# Changing a nanobody against an LprI-like domain from Serratia

## Which surface does the binder cover?

The target is a lysozyme inhibitor LprI-like N-terminal domain-containing protein from Serratia. The binder, a nanobody of 113 residues, covers a mostly helical face of it. Leucine, phenylalanine and alanine side chains make much of that face greasy, acidic residues add negative charge, and a short loop completes it.

Everything here is computed, structures and outcomes alike: a model's prediction, not a laboratory measurement, decides whether a change counts as better or worse. Whether any of these designs really binds is unknown.

Target sequence: MKIKMLAAALVFAATPAFVSAAPAATQDTEQNVLMKYQYSKTYMQCMDKDGGNTPGAAACIEAEFKLWDARLNKAYKESLKFKAAPKAWREAQRNWLKFKDSQCLALVAAPHGSGDALDSASCQLNMTIDRTLQLESNDWPVS

Starting binder sequence: QVQLQESGGGLVQAGGSLRLSCAASGNTFRLSLMGWYRQAPGKEREFVAAITIGGNAAYADSVKGRFTISRDNAKNTVYLQMNSLKPEDTAVYYCASFPFLYWGQGTQVTVSS

Computed backbone of the complex, before any changes:
């Protein structure tokens, strides 16, 4: 199974509706996993409306990725300014980009895996969300 | 924005070889994973091969051992060497890029028996 990230849209089709676009960490374990990525309300509506076919889903993922890519770049720049070792942070980000690439390649290469560009694209989106939140959260030792 | 330009398609006899190229231009700073997909008439687009910046490659089972993907990172160009071509390899071949999913316009490969 892909990193189960495109299934996030499918899971929402099968799960109770959220009260709002905000993370609703008040519900079951499936909701907690989906809240980690914090998809925008516009993304959720896009996937509900147009996500049933490849061109529609790809457009939804691209729009959401652009939002999170911009947010990631901002968080990364703040990390360079805030941290005492900007060279180490640049190296960490470069290594993270390589890791993201390898992980999303593995999703299309898996036996009976997708081979689907949507799964690779969804992987890119979800890992970008995760890295953005990681950089923003100050959960690192310097919190 | 990234533009992808495929080239190298054509007509070839079964058992022959072709080499496809895909050159990426524009805002290529974010390019990482690149790959090839193909679409035969009346079928869905299917995965062929992909390669990371680091050179790690993956292939569809149907092309393993016959096709080789490579890339030149300085040129932002990915290549697909296709050997031992079969009539079932006949398709439009599309280049794809990530993290933004962009497609080229496609190049026709026709393998005659």
């Amino acid at each position: 199974m892909k990193i189960k990230m495109l299934a996030a849209a499918l899971v929402f089709a099968a799960t109770p509706a959220f009260v709002s676009a905000a993370p609703a960490a008040t519900q079951d374990t499936e909701q907690n996993v989906l809240m980690k990525y914090q998809y925008s309300k516009t993304y959720m509506q896009c996937m509900d409306k147009d996500g049933g076919n490849t061109p529609g889903a790809a457009a939804c993922i691209e729009a959401e990725f652009k939002l999170w890519d911009a947010r990631l770049n901002k968080a990364y720049k703040e990390s360079l300014k805030f941290k005492a070792a900007p060279k180490a942070w640049r190296e960490a980000q470069r290594n993270w980009l390589k890791f993201k690439d390898s992980q999303c390649l593995a999703l299309v290469a898996a036996p009976h895996g997708s081979g689907d560009a949507l799964d690779s694209a969804s992987c890119q989106l979800n890992m970008t969300i995760d890295r953005t939140l990681q950089l923003e959260s100050n959960d690192w030792p310097v919190s | 924005q990234v533009q992808l330009q495929e080239s190298g398609g054509g007509l070839v006899q079964a058992g022959g070889s072709l080499r496809l190229s895909c050159a990426a231009s524009g805002n290529t700073f974010r390019l990482s994973l690149m790959g090839w997909y193909r679409q035969a008439p009346g079928k869905e687009r299917e995965f062929v091969a992909a390669i990371t910046i680091g050179g790690n490659a993956a292939y569809a089972d149907s092309v393993k051992g016959r096709f080789t993907i490579s890339r030149d990172n300085a040129k932002n160009t990915v290549y697909l060497q296709m050997n031992s071509l079969k009539p079932e390899d006949t398709a439009v071949y599309y280049c794809a890029s990530f993290p933004f999913l962009y497609w080229g316009q496609g190049t026709q490969v026709t393998v005659s028996s």

Residues are numbered sequentially along each chain as shown.

## Where does the starting design hold on?

In the model, the binder's first loop (CDR1) supplies Arg30, which forms a salt bridge with the target's Asp69, Ser32, which hydrogen-bonds to Asp101, and Leu33, which rests on Leu105. From CDR2, Thr52 and Ala58 also meet Leu105. CDR3 brings Phe98, Pro99, Phe100 and Leu101, which spread over the target's Glu62, Phe65, Ala117, Ala121 and Gln124. Framework residues Tyr37, Phe47 and Trp103 add contacts around Val108, Gly115 and Ala117.

Each step below starts from the best design so far. A substitution is carried forward only if its step is predicted to improve on that design.

## Pro99Ser

Does Pro99Ser leave the binding affinity of the binder intact?

Result: No, affinity is predicted to drop. In CDR3, Pro99 lies against the target's Phe65 and Gln124. The model does not settle where Ser99 goes, so the new contacts are unclear. One likely factor is that serine is smaller and more polar than proline, and so offers less to Phe65. The starting design stays the best.

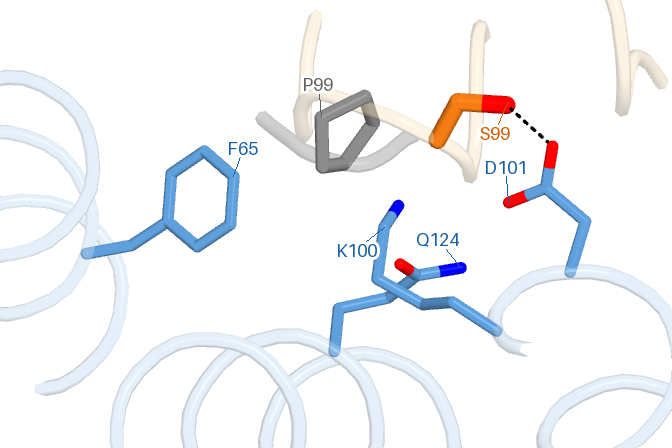
Pro99Ser in close-up, with the old side chain gray, the new one orange and the target's Phe65, Lys100, Asp101 and Gln124 blue. Only one of the repeated predictions is pictured each time, with dashes for its possible hydrogen bonds; only those that persist from model to model count as bonds in the text.

## Phe29Ser/Leu101Ala

Does Phe29Ser/Leu101Ala leave binding unchanged?

Result: No, binding is predicted to go down. Phe29, in CDR1, has no lasting contact with the target, while Leu101, in CDR3, covers the target's Ala117 and Ala121. Neither replacement is placed with confidence. Alanine has less greasy surface than leucine, which may weaken the hold there, but the two substitutions came together and their shares cannot be separated. Neither is kept.

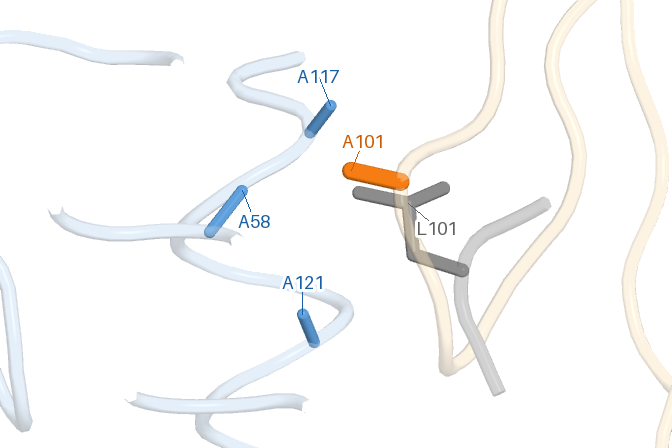
Leu101Ala in close-up, with the target's Ala58, Ala117 and Ala121.

## Arg30Lys/Phe98Tyr/Leu101Asn

True or false: compared with the best design so far, Arg30Lys/Phe98Tyr/Leu101Asn changes binding to the target very little.

Result: False; binding is predicted to deteriorate sharply. Before the change, Arg30 pairs with the target's Asp69, Phe98 covers Ala117, Ser120, Ala121 and Gln124, and Leu101 sits on Ala117 and Ala121. None of the three new side chains has a dependable position. Lysine keeps the positive charge, so the other two may matter more: both put polar groups where greasy ones met alanines. That remains an inference, since no substitution was tested alone. The starting design is still the best.

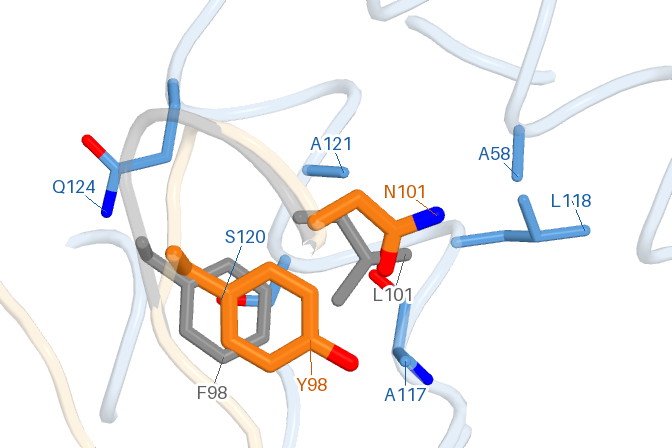
Phe98Tyr and Leu101Asn, with the variant laid onto the earlier design's pose, near the target's Ala58, Ala117, Leu118, Ser120, Ala121 and Gln124.

## Phe29Ser/Phe98Leu/Pro99Ser

Does Phe29Ser/Phe98Leu/Pro99Ser leave the binding affinity of the binder intact?

Result: No, affinity is predicted to increase. Position 29 has no lasting contact before or after. Phe98 touches the target's Ala117, Ser120, Ala121 and Gln124; Leu98 keeps Ala117, and its backbone hydrogen-bonds to Ser120. Ser99 only grazes Ala121 and Gln124, where Pro99 had rested on Phe65 and Gln124. Elsewhere, the binder's Leu33 gains Cys104 and its Leu101 gains Ala58.

The smaller leucine may let neighboring residues settle closer, but the trio cannot be divided. Pro99Ser alone was predicted to hurt, so its effect seems to depend on its partners. All three substitutions are carried forward.

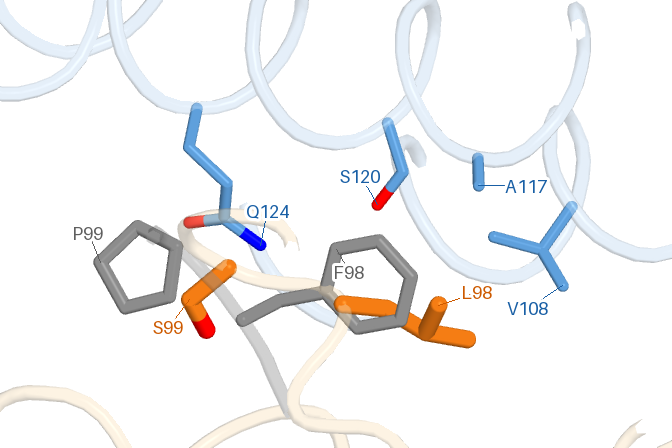
Phe98Leu and Pro99Ser, with the old binder laid onto the new pose, near the target's Val108, Ala117, Ser120 and Gln124.

## Ala50Tyr

Does Ala50Tyr leave binding unchanged?

Result: No, binding is predicted to go down by a large margin. Ala50, in CDR2, just skims the target's Leu105. Tyrosine is far bulkier, and the model finds no reliable place for it. Crowding is the likely reason. Ala50 stays.

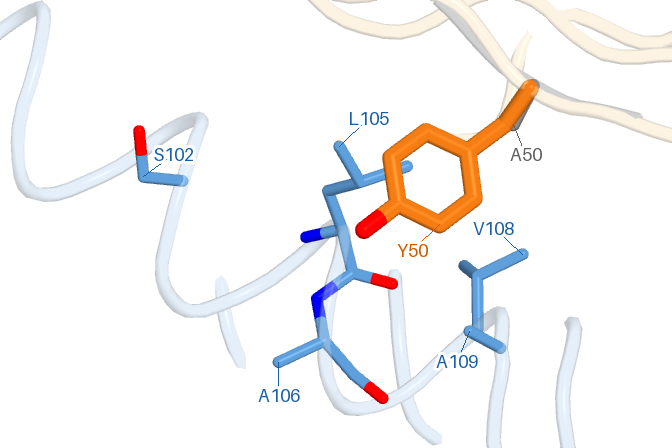
Ala50Tyr, with the variant laid onto the earlier design's pose, near the target's Ser102, Leu105, Ala106, Val108 and Ala109.

## Leu33Ile/Phe100Ile

True or false: compared with the best design so far, Leu33Ile/Phe100Ile changes binding to the target very little.

Result: False; binding is predicted to improve. In CDR1, Leu33 meets the target's Cys104 and Leu105; Ile33 keeps both and adds Asp101. In CDR3, Ile100 covers Glu62 and Phe65, just as Phe100 did. Elsewhere, the binder's Asn56 gains a hydrogen bond to Ser102, and the backbone of Leu98 gains one to the backbone of Ala121.

Both positions stay greasy, which probably preserves their packing, though the step does not show which substitution helps. Both are carried forward.

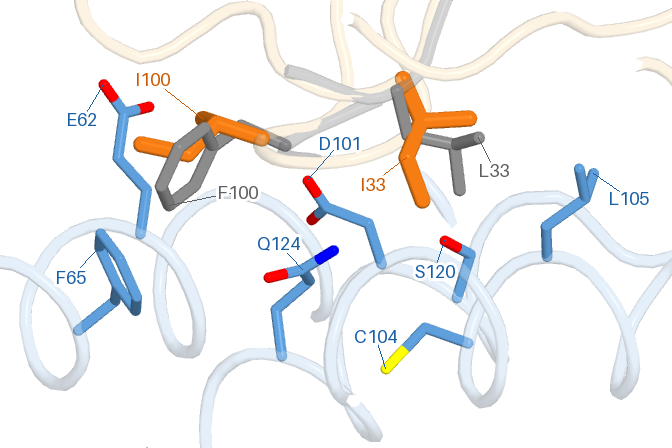
Leu33Ile and Phe100Ile in close-up, with the target's Glu62, Phe65, Asp101, Cys104, Leu105, Ser120 and Gln124.

## Ser32Glu/Ala50Thr/Leu98Met

Does Ser32Glu/Ala50Thr/Leu98Met leave the binding affinity of the binder intact?

Result: No, affinity is predicted to drop steeply. Ser32 hydrogen-bonds to the target's Asp101, Ala50 lightly touches Leu105, and Leu98 sits on Ala117 while its backbone bonds to Ser120 and Ala121. All three replacements lack a trustworthy position. Glu32 would bring a negative charge near the negative Asp101, a plausible source of repulsion, but the loss belongs to the group. None is kept.

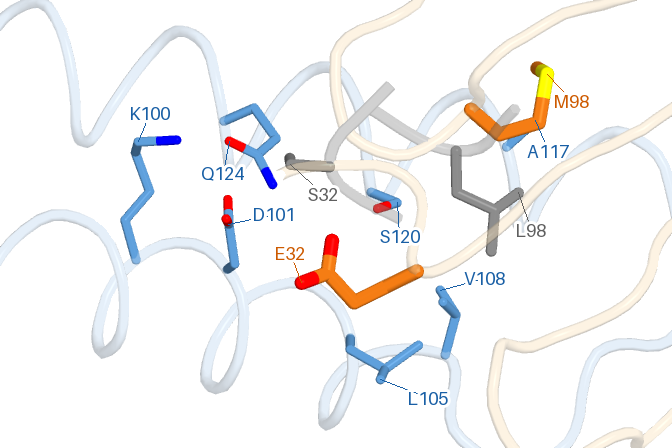
Ser32Glu and Leu98Met in close-up, with the target's Lys100, Asp101, Leu105, Val108, Ala117, Ser120 and Gln124.

## Leu101Ala

Does Leu101Ala leave binding unchanged?

Result: No, binding is predicted to go up. Leu101 rests on the target's Ala58, Ala117 and Leu118; Ala101 keeps the last two and gives up Ala58. Around it, the binder's Arg30 moves its salt bridge from Asp69 to Glu62, and Trp103 gains Thr54. Tyr37 and Leu98 lose their packing on Ala117.

The smaller side chain may give its neighbors room to rearrange. The same substitution was part of a losing pair in the starting design, so its value may depend on the surrounding loop. Leu101Ala is carried forward.

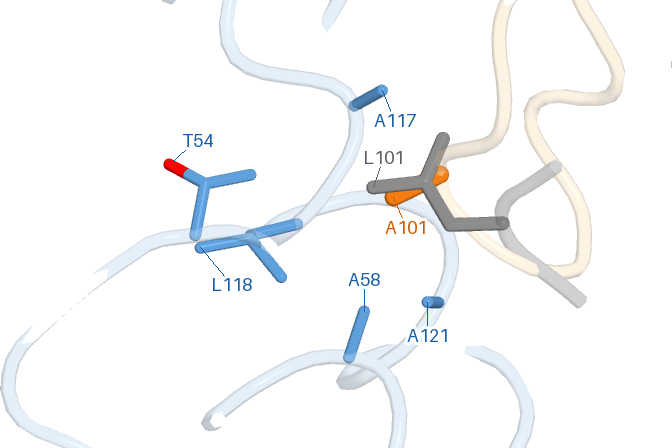
Leu101Ala in close-up, with the target's Thr54, Ala58, Ala117, Leu118 and Ala121.

## Ser99Gly/Ala101Leu

True or false: compared with the best design so far, Ser99Gly/Ala101Leu changes binding to the target very little.

Result: False; binding is predicted to deteriorate badly. Ser99 now hydrogen-bonds to the target's Gln124; glycine, with no side chain to offer, merely brushes Ala121 and Gln124. Leu101 recovers Ala58 and keeps Ala117 and Leu118. The binder also gains contacts through Leu98, Ile100 and Tyr102, but Arg30 loses its salt bridge with Glu62 and Trp103 loses Thr54.

The lost polar and charged links may outweigh the added packing. The two substitutions are not separated, and neither is kept.

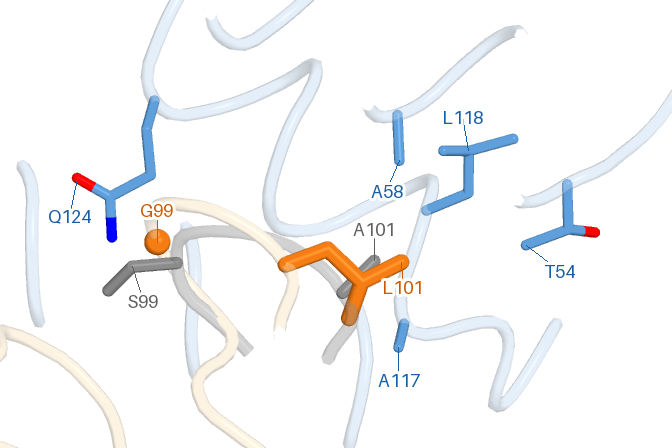
Ser99Gly and Ala101Leu in close-up, with the target's Thr54, Ala58, Ala117, Leu118 and Gln124.

## Thr52Trp/Ile53Arg/Ile100Lys

Does Thr52Trp/Ile53Arg/Ile100Lys leave the binding affinity of the binder intact?

Result: No, affinity is predicted to drop heavily. In CDR2, Thr52 lies on the target's Asp101 and Leu105, and Ile53 slightly touches Asp101. In CDR3, Ile100 rests on Glu62. The model gives no reliable position for any replacement. Arginine and lysine would bring positive charge toward acidic residues, so simple charge matching does not account for the loss, and the contacts leave it unexplained. All three are dropped.

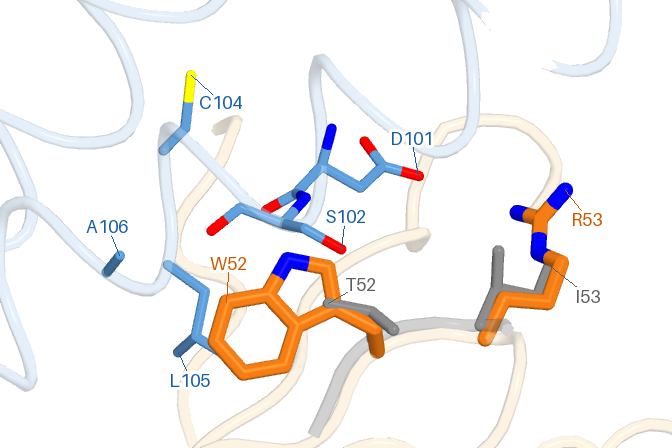
Thr52Trp and Ile53Arg, with the variant laid onto the earlier design's pose, near the target's Asp101, Ser102, Cys104, Leu105 and Ala106.

## Arg30Trp

Does Arg30Trp leave binding unchanged?

Result: Yes, it is predicted to stay about the same. Arg30 packs against the target's Glu62 and Phe65 and forms a salt bridge with Glu62. Trp30 cannot keep that salt bridge, but it hydrogen-bonds to Glu62 and covers Phe65 and Lys66 as well. The binder's Ser29 also gains contacts with Phe65 and Asp69. Tryptophan's large aromatic surface probably compensates for the missing charge. With no predicted gain, Arg30 stays.

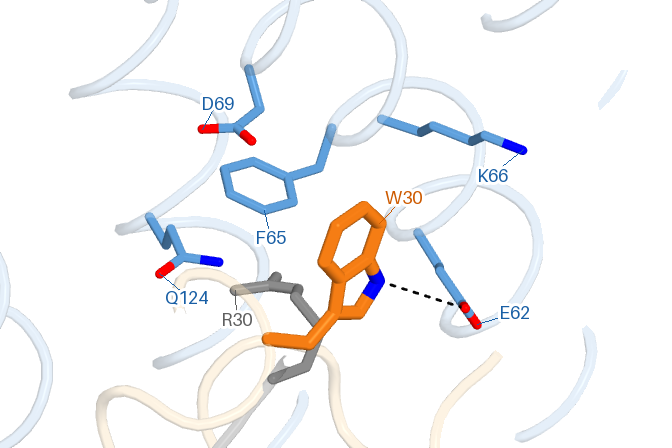
Arg30Trp in close-up, with the target's Glu62, Phe65, Lys66, Asp69 and Gln124.

## Ile33Thr

True or false: compared with the best design so far, Ile33Thr changes binding to the target very little.

Result: False; binding is predicted to deteriorate. Ile33 nestles against the target's Asp101, Cys104 and Leu105. Thr33 has only slight contact with Asp101 and Leu105, and none with Cys104. Threonine is more polar and less greasy than isoleucine, which likely suits Leu105 less well. Ile33 stays.

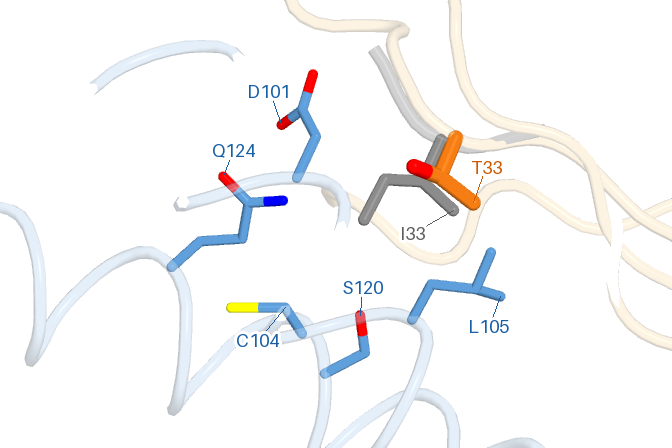
Ile33Thr in close-up, with the target's Asp101, Cys104, Leu105, Ser120 and Gln124.

## Arg30His/Ile33Ser

Does Arg30His/Ile33Ser leave the binding affinity of the binder intact?

Result: No, affinity is predicted to drop by a wide margin. His30 touches the target's Phe65, Lys66 and Asp69 but loses the salt bridge with Glu62. Ser33 barely reaches Asp101, leaving Cys104 and Leu105. The binder's Asn56 also loses its bond to Ser102, while Ala50 and Leu98 gain some packing. The small, polar serine probably costs greasy contact, in line with Ile33Thr, but the share due to histidine is unknown. Neither is kept.

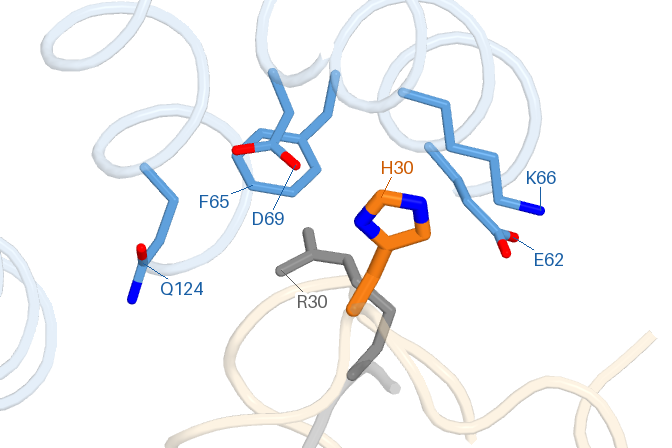
Arg30His in close-up, with the target's Glu62, Phe65, Lys66, Asp69 and Gln124.

## Ser99Leu

Does Ser99Leu leave binding unchanged?

Result: No, binding is predicted to go down markedly. Ser99 hydrogen-bonds to the target's Gln124. Leu99 instead packs against Phe65 and Gln124, and two other links vanish: the salt bridge from the binder's Arg30 to Glu62 and the backbone bond from its Leu98 to Ser120. Leucine's side chain cannot hydrogen-bond, so the extra packing probably fails to repay what is lost. Ser99 stays.

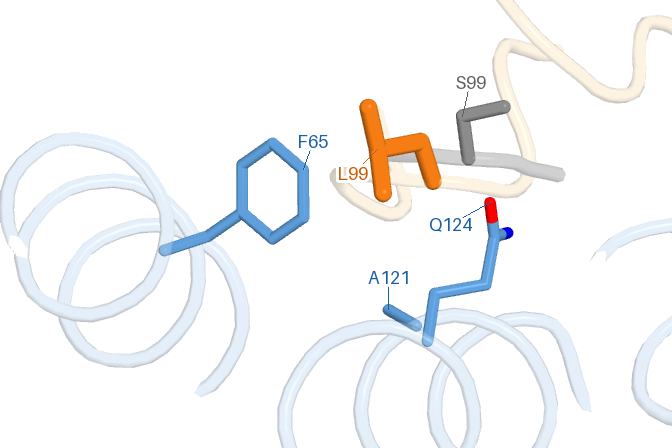
Ser99Leu in close-up, with the target's Phe65, Ala121 and Gln124.

## Ala50Leu/Ile53Tyr

True or false: compared with the best design so far, Ala50Leu/Ile53Tyr changes binding to the target very little.

Result: False; binding is predicted to deteriorate greatly. Ala50 and Ile53 make only light contact, with the target's Leu105 and Asp101 respectively. Neither larger replacement is placed with confidence. Crowding at position 50 is a reasonable suspicion, since Ala50Tyr alone also did badly, but the part played by Ile53Tyr is unresolved. Both original residues stay.

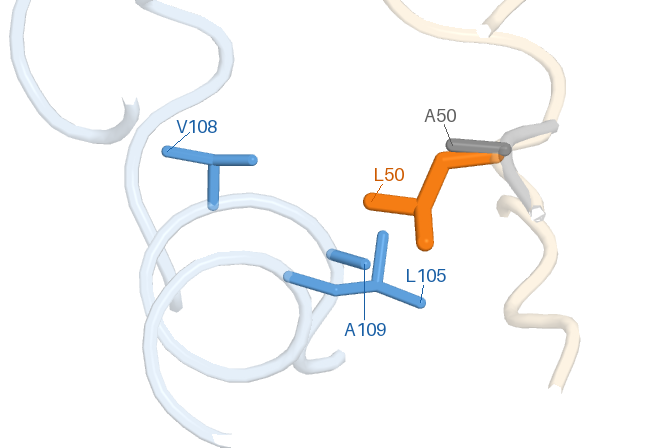
Ala50Leu, with the variant laid onto the earlier design's pose, near the target's Leu105, Val108 and Ala109.

## Ile100Leu

Does Ile100Leu leave the binding affinity of the binder intact?

Result: Yes, affinity is predicted to remain about the same. Ile100 and Leu100 both rest on the target's Glu62. The two side chains are equally greasy and alike in size, which probably explains the small effect. Ile100 stays.

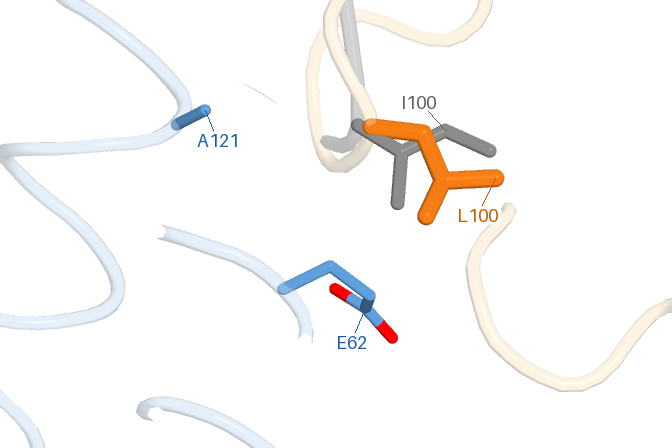
Ile100Leu in close-up, with the target's Glu62 and Ala121.

## Ser32Ile

Does Ser32Ile leave binding unchanged?

Result: No, binding is predicted to go down by a large amount. Ser32 hydrogen-bonds to the target's Asp101; Ile32 only packs against it. A greasy side chain is probably a poor partner for a charged one that had a hydrogen bond. Ser32 stays.

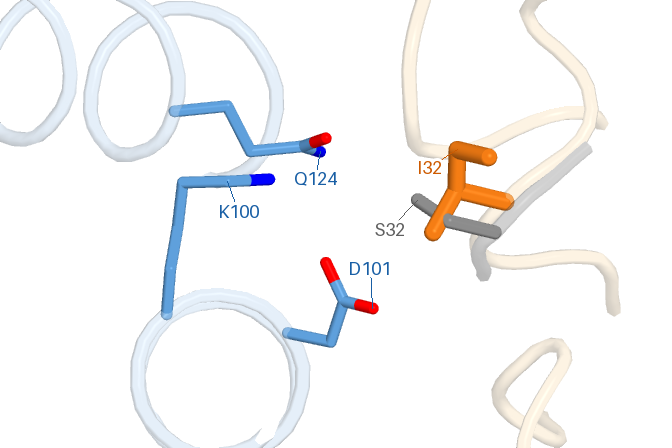
Ser32Ile in close-up, with the target's Lys100, Asp101 and Gln124.

## Which design comes out best?

The best design is the one reached with Leu101Ala. It differs from the start by Phe29Ser, Leu33Ile, Phe98Leu, Pro99Ser, Phe100Ile and Leu101Ala, and is predicted to bind far better than the start.

Final binder sequence: QVQLQESGGGLVQAGGSLRLSCAASGNTSRLSIMGWYRQAPGKEREFVAAITIGGNAAYADSVKGRFTISRDNAKNTVYLQMNSLKPEDTAVYYCASLSIAYWGQGTQVTVSS

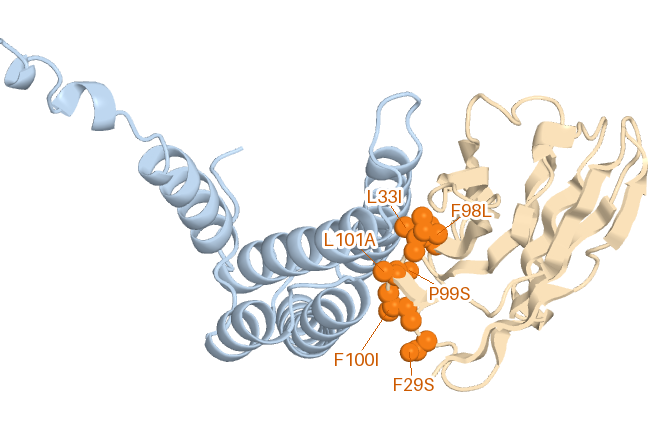
The whole final complex, with the target pale blue, the binder pale orange and the side chains that differ from the start shown as orange spheres.

## What does this target want from a binder?

The predictions favor a greasy side chain at position 33, facing the target's Cys104 and Leu105. Isoleucine serves there, while threonine loses ground. Position 32 favors a small polar residue that can hydrogen-bond to Asp101; isoleucine does badly, and glutamate fails as part of a group.

At position 30, arginine paired with Glu62 and tryptophan spread over Phe65 look about equal. Lysine and histidine appear only in losing combinations, so their own effects remain open.

In CDR3, serine at 99 suits Gln124 once the surrounding loop has changed, and leucine there is best avoided. Position 100 accepts isoleucine or leucine against Glu62. Position 101 favors alanine beside Ala117 and Leu118 in the later design, though not clearly in the original one. Leucine at 98 belongs to a successful trio, but its own contribution is untested.

In CDR2, position 50 is best kept small near Leu105. Thr52 and Ile53 are safest unchanged, although their replacements were tried only in groups. Overall, the predictions favor compact greasy contacts in the center, with well-matched polar or charged partners around them, over simply adding bulk.